# Designing a minibinder against ATP10

The target is the ATP10 protein from an Anaerolineae bacterium.

Target sequence: MQFPPIEGSNLAKRTFRLPNDLEGELNVVLVAFQRWHQDQVDTWAPLLDELEGTVPGFRYYELPVIRSMNRFSQWMLDEGMRAGIPSQPVRARTITIYTDKEEFRSALQMPEENNIYLMLVTRQGKILWRGRGAYTQETARSLSQAVADQLVAVR

Starting binder: SRSYRRKFRRFFRSLSKEEKREAKELIKTFAEKFLGVDIDDDDDDDDEFIRELRKKIKRGLKNLKKSLLAAEDIPEEDVYGLAFVFDQLADDQ

The predicted pose of the binder on its target:
Amino acid sequence: MQFPPIEGSNLAKRTFRLPNDLEGELNVVLVAFQRWHQDQVDTWAPLLDELEGTVPGFRYYELPVIRSMNRFSQWMLDEGMRAGIPSQPVRARTITIYTDKEEFRSALQMPEENNIYLMLVTRQGKILWRGRGAYTQETARSLSQAVADQLVAVR
Amino acid sequence: SRSYRRKFRRFFRSLSKEEKREAKELIKTFAEKFLGVDIDDDDDDDDEFIRELRKKIKRGLKNLKKSLLAAEDIPEEDVYGLAFVFDQLADDQ
């Protein structure tokens, strides 16, 4: 399964053409559709920070996916999100995507907007692993195994 | 703050005529509904519009009476964005 080509902008105002501009050889993206999904995203931070610090070429990103709006509305929402995220590293990894949400969810087989979705993705867009919802030990073990399998395969 | 006023002005001036009309309509609707103020926009001068906006927001914020709940006429995303932008534009610091 392939991650679709799509453009976003991080909260440091850098444009990303996904998946090619993803900085890692292996990347976790956490897709969020609702404001309260930040709580679910935050449950993954300890593991993902550890992976970023210990696995060479590993990065992770939060992708808020939001319906397309006019330029003024999008600018205002970006300003509001930036104000709520004072940490520059967190701003840099938060890539806002304004798109047709139904089309995006269909392309990635995301049937509902009531949970976050996680994907392990290469810069070429290959989706190696998928997860859903807040951190659980079982899902985290599955992610860690998928990362380990890729490190062995590359060798 | 002065830095934020410059940021808002720069972005607002970058909008097309049609985009400015849409932005002004949204700003006026939000200001009327949540602050009880009427923003005059019969001038084509962007700087004048922004000055009037700041003046009216400062007056309206003294009398803010309603929570920023989702409104029937304004999408929730716009309510949060506008509330933030208005607060920043009214800030004298």
């Amino acid at each position: 399964m392939q991650f679709p080509p799509i453009e976003g902008s991080n909260l440091a105002k850098r444009t990303f053409r996904l998946p090619n501009d993803l900085e890692g050889e292996l990347n976790v993206v956490l897709v969020a559709f609702q404001r309260w999904h930040q709580d679910q995203v935050d449950t993954w931070a300890p593991l993902l920070d550890e992976l970023e610090g210990t696995v060479p070429g590993f990065r992770y990103y939060e992708l808020p996916v939001i319906r397309s709006m006019n330029r003024f509305s999008q600018w205002m929402l970006d300003e509001g999100m930036r104000a709520g995220i004072p940490s520059q590293p967190v701003r840099a990894r938060t890539i806002t995507i304004y798109t047709d949400k139904e089309e995006f969810r269909s392309a990635l087989q995301m049937p509902e907007e009531n949970n976050i979705y996680l994907m392990l993705v290469t810069r070429q867009g290959k989706i190696l692993w998928r997860g859903r919802g807040a951190y659980t030990q079982e899902t985290a073990r599955s992610l860690s195994q998928a990362v380990a399998d890729q490190l062995v395969a590359v060798r | 703050s002065r830095s934020y006023r410059r940021k808002f002005r720069r972005f607002f001036r970058s909008l097309s005529k049609e985009e400015k009309r849409e932005a002004k309509e949204l700003i006026k609707t939000f200001a009327e509904k949540f602050l009880g103020v009427d923003i005059d926009d019969d001038d084509d001068d962007d700087d004048e519009f922004i000055r009037e906006l700041r003046k009216k927001i400062k007056r309206g914020l003294k009398n803010l009476k309603k929570s920023l709940l989702a409104a029937e006429d304004i999408p929730e995303e716009d309510v949060y964005g506008l509330a933030f932008v208005f607060d920043q534009l009214a800030d004298d610091q």

All structures and effects on binding here are computed predictions, not measurements.

## Around the target's F72 and L77

Q: Trial 1 is F12W/D78V. The binder's F12, in helix 1, has no steady target contact, while D78, in helix 4, hydrogen-bonds to the target's S73. Is this variant predicted to improve on the starting design?

A: Yes, greatly, and both mutations enter the baseline. W12 reaches the target's F72, and V78 rests against S73. Binder Y4 gains a hydrogen bond to target E79, while binder E77 loses its salt bridge to target R67. The larger ring and the replacement of a charge by a nonpolar group plausibly help bury this patch, though neither mutation can be credited alone.

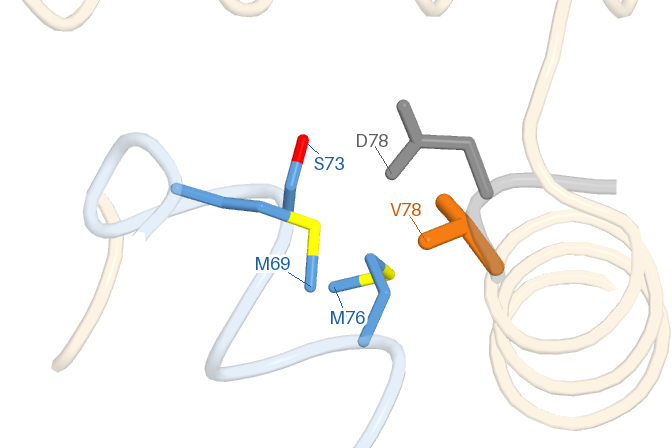
D78V beside target M69, S73 and M76, with the old side chain gray, the new one orange and target residues blue. Throughout, dashed lines are the polar contacts of just the one model drawn; the discussion ignores those that don't recur across predictions.

Q: Trial 2 is I27G/E77R. I27, in binder helix 2, packs against the target's F72, and E77, in helix 4, against its L77. Should this be considered a predicted gain of binding?

A: No, it is a large predicted loss, with no reliable binding pose. Glycine removes a hydrophobic contact and tends to destabilize helices, while arginine puts a positive charge near the target's R35 and R67. Either could be responsible.

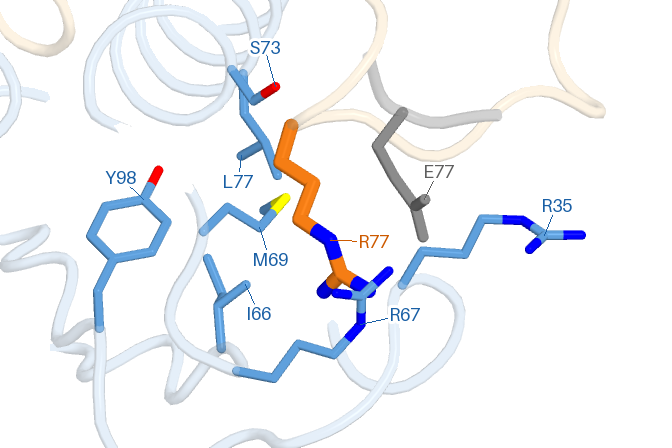
E77R laid onto the baseline's pose, with target R35, R67, L77 and their neighbors.

Q: Trial 3 is F11L/P75E. F11, in binder helix 1, lies against the target's F72 and W75, and the loop residue P75 grazes its R67. Should I expect a boost in modelled binding?

A: No, expect a steep decline. The binder's placement becomes uncertain. Leucine may cover the target's rings less well than phenylalanine, and losing proline may loosen the loop.

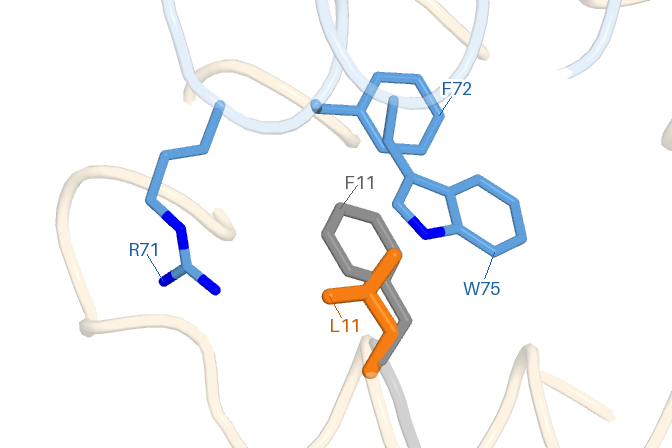
F11L laid onto the baseline's pose, with target R71, F72 and W75.

## Helix 4 and the turn into helix 2

Q: Trial 4 is E77Y/V85Y, both in binder helix 4. E77 touches the target's L77, and V85 sits against its W75, M76 and E79. Rate the predicted effect: helps, hurts or neutral?

A: It hurts badly. Y77 hydrogen-bonds to the backbone of target Q34 and adds contacts with Q34, R35 and I66, but Y85 loses target W75. The binder's Y4 also loses its hydrogen bond to target E79, and its E76 loses a salt bridge to target R35. The bulky rings may disturb the fit more than their new contacts repay.

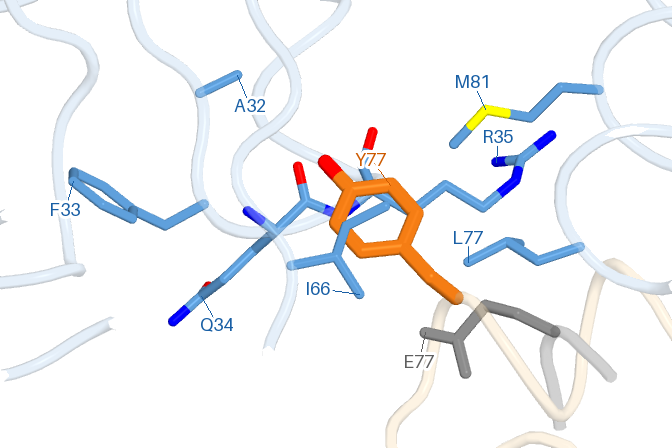
E77Y with target Q34, R35, I66, L77 and their neighbors.

Q: Trial 5 is L15G/E22A. L15, in the loop after binder helix 1, leans on the target's R71, and E22, in helix 2, brushes its N70. Is the prediction a gain, a loss or a wash?

A: A heavy loss, with no dependable pose. L15G seems the likelier cause, since it removes a packing side chain and makes the loop more flexible, but it is not tested alone.

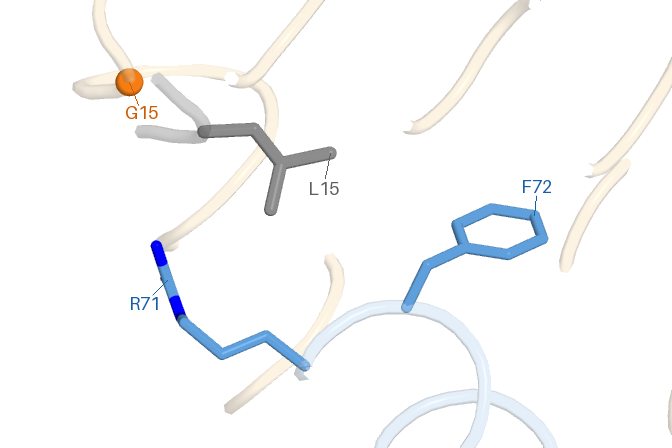
L15G laid onto the baseline's pose, with target R71 and F72.

Q: Trial 6 is Y80W. In binder helix 4, Y80 lies against the target's G80. Is the variant predicted to be an improvement on the baseline?

A: No, the two are roughly equal, and Y80 stays. W80 only skims the target's R35, which binder E77 now contacts. The larger ring apparently finds little extra surface to cover.

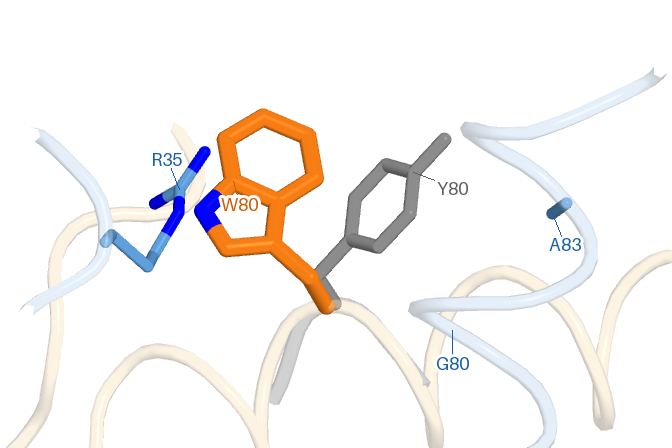
Y80W with target R35, G80 and A83.

## Facing the target's N70, R71 and F72

Q: Trial 7 is W12Y/E19F. The binder's W12 packs against target F72, and E19, in helix 2, both touches target R71 and forms a salt bridge with it. Does this count as a computed gain of binding?

A: No, computed binding falls sharply, and no convincing pose emerges. Phenylalanine cannot supply the charge that pairs with R71, and tyrosine offers F72 a smaller ring. Both may matter.

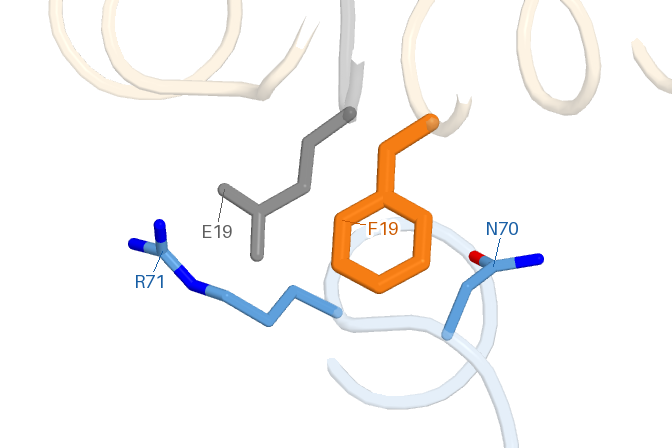
E19F with target N70 and R71.

Q: Trial 8 is E19A/A23L, both in binder helix 2. E19 pairs with the target's R71, and A23 sits against its F72. Should I expect this to boost predicted binding?

A: No, expect a large decline, again without a trustworthy pose. This variant shares the loss of glutamate with trial 7, which suggests that the salt bridge matters. Leucine may also be too large for the space beside F72.

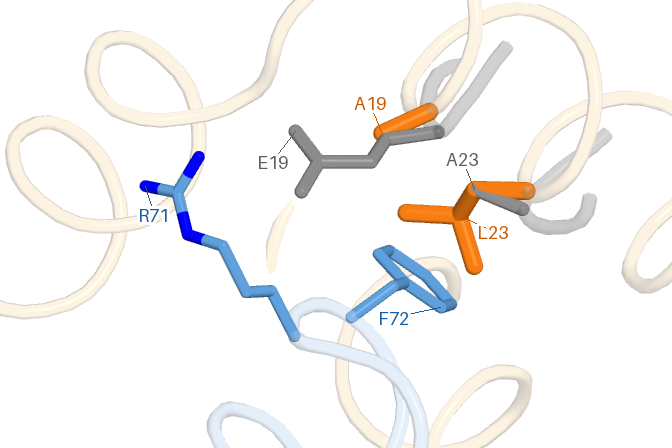
E19A/A23L laid onto the baseline's pose, with target R71 and F72.

Q: Trial 9 is F11L/L26M. The binder's F11 contacts target F72 and W75, and L26, in helix 2, also meets F72. In the prediction, does this help, hurt or leave binding unchanged?

A: It hurts severely, leaving the pose unresolved. L26M is chemically mild, and F11L also appears in the large loss of trial 3. Position 11 therefore probably needs its ring, although F11L is never isolated.

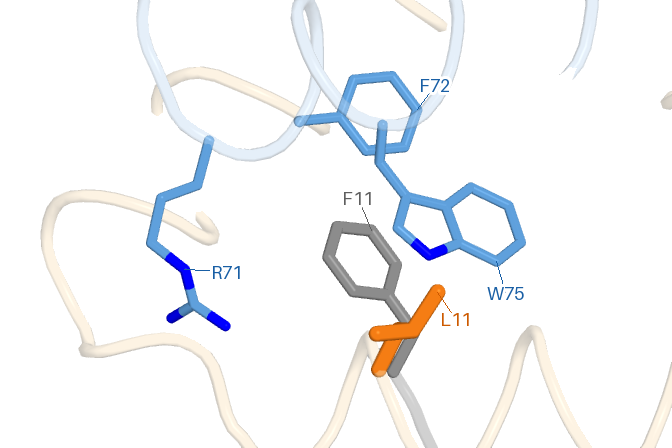
F11L laid onto the baseline's pose, beside target R71, F72 and W75.

Q: Trial 10 is E22Q. The binder's E22 makes only glancing contact with the target's N70. Quick check on the prediction: gain, loss or wash?

A: A wash, so E22 stays. Q22 touches N70 just as lightly, which suggests that the charge contributes little at this edge.

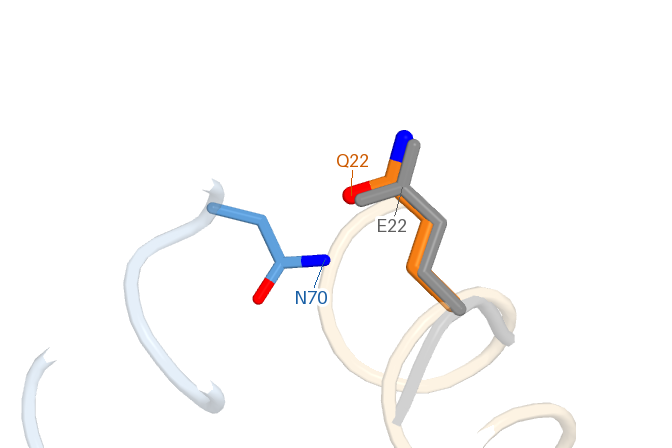
E22Q with target N70.

## The target's W75 and E79, and binder helix 3

Q: Trial 11 is S14G/V85Y. S14, at the end of binder helix 1, hydrogen-bonds to the target's R71 through both backbone and side chain. V85 contacts target W75, M76 and E79. Is this predicted to improve on the baseline?

A: No, it is a big step backward. G14 keeps only the backbone bond. Y85 retains valine's partners, but binder K7 leaves target W75, and binder Y4 loses its bond to target E79. That bond also breaks in trial 4, so tyrosine at 85 may crowd helix 1. The missing serine hydroxyl could add to the cost.

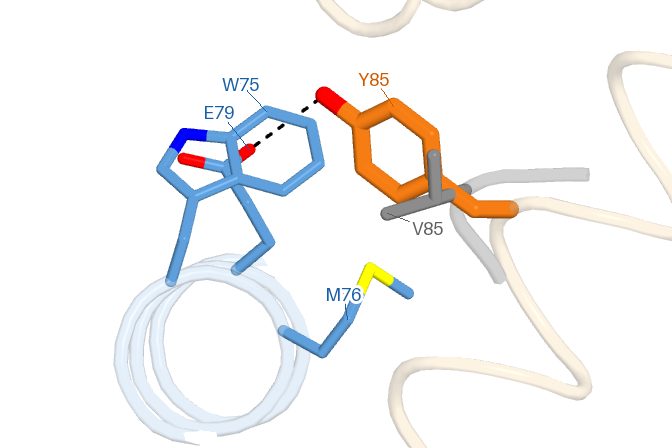
V85Y with target W75, M76 and E79.

Q: Trial 12 is L61K. L61, in binder helix 3, makes no lasting contact with the target. Should this be considered a predicted gain of binding?

A: Yes, it is a clear predicted gain, and K61 joins the baseline. The lysine has no steady target contact either, while binder Y80 shifts from target G80 to R35. The contacts do not explain the gain, which may come through the binder's own fold.

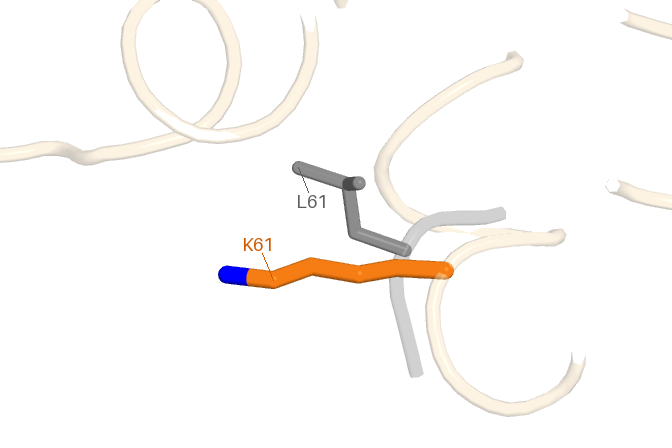
L61K, with no target residue close enough to be drawn.

Q: Trial 13 is I57A/Y80W. I57, in binder helix 3, has no steady target contact, and Y80 now rests on the target's R35. Should I expect a boost in computed binding?

A: No, expect a decline. W80 just grazes target R35 and G80. Binder E19 no longer packs against target R71, nor binder V85 against target W75. Y80W was neutral on the previous baseline, so suspicion falls on I57A, which may weaken the binder's internal packing.

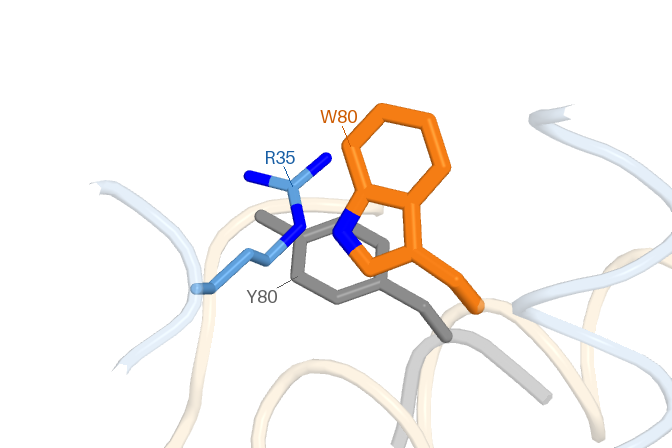
Y80W with target R35.

Q: Trial 14 is E77G/V85I. The binder's E77 touches target L77, and V85 meets target W75, M76 and E79. Rate the modelled effect: helps, hurts or neutral?

A: It hurts. G77 hardly reaches L77, while I85 keeps all of valine's partners. Glycine may cost both packing and helix stability, though the extra bulk of isoleucine cannot be ruled out.

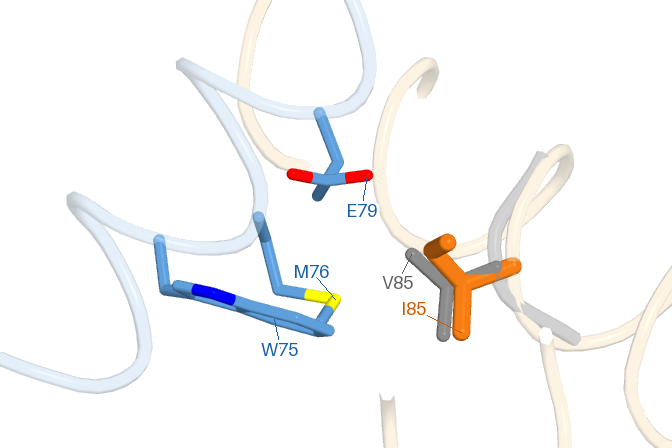
V85I with target W75, M76 and E79.

Q: Trial 15 is Y4N/A23K. Y4, in binder helix 1, hydrogen-bonds to the target's E79, and A23 lies against its F72. Predicted gain, loss or wash?

A: A large loss, with no credible pose. Asparagine may be too short to reach E79, and lysine brings length and charge to a nonpolar spot. As with leucine in trial 8, a larger residue at 23 may simply not fit.

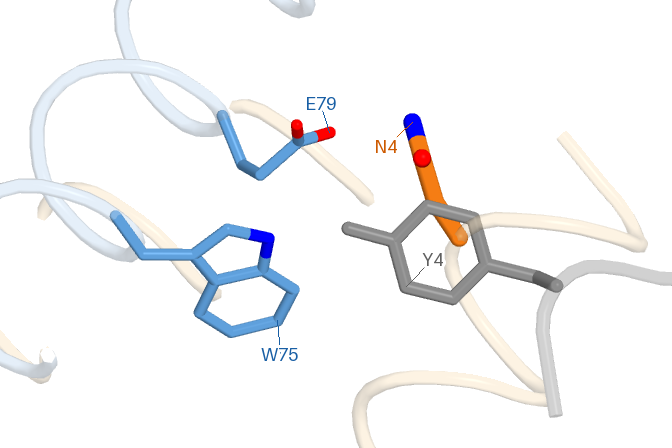
Y4N with target W75 and E79.

## What the target wants

The best design comes from trial 12 and carries F12W/D78V/L61K. It is predicted to bind far better than the start, with a confidently modelled interface.

Final binder: SRSYRRKFRRFWRSLSKEEKREAKELIKTFAEKFLGVDIDDDDDDDDEFIRELRKKIKRGKKNLKKSLLAAEDIPEEVVYGLAFVFDQLADDQ

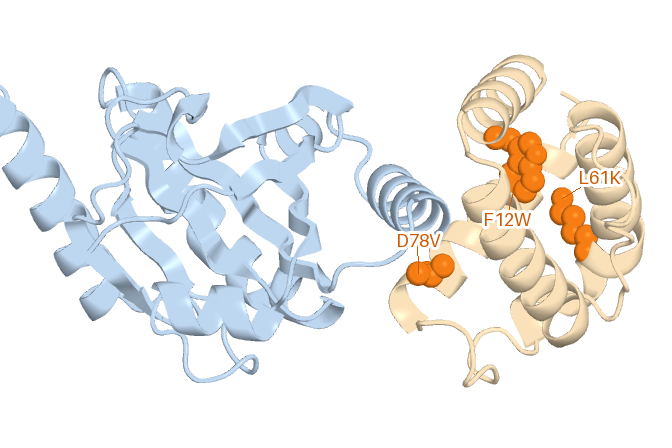
The final complex, with the target pale blue, the binder pale orange and the side chains that differ from the start as orange spheres.

The predictions favor a hydrophobic wrap around the target's F72, W75 and M76. The binder supplies aromatic rings at F8, F11 and W12, small side chains at A23 and V85, and aliphatic packing from L26, I27 and L82. Nearby, its V78 covers target S73, and its F84 meets target E79 and A83.

Around that patch, the predictions favor complementary partners for the target's charges. Target R71 is held by the binder's E19 carboxylate, S14 hydroxyl and L15 side chain. Target E79 pairs with binder Y4 and K7, and target R35 with binder E76 and Y80. Binder position 22 tolerates glutamine and position 80 tryptophan, without predicted benefit. Away from the interface, lysine is favored over leucine at 61.

The changes to avoid are inferred from paired mutations, so each is tentative. In the binder, they are removing the ring at 11 or the charge at 19, enlarging 23 or 85, shortening 4 or 57, placing arginine or tyrosine at 77, and swapping contact residues for glycine.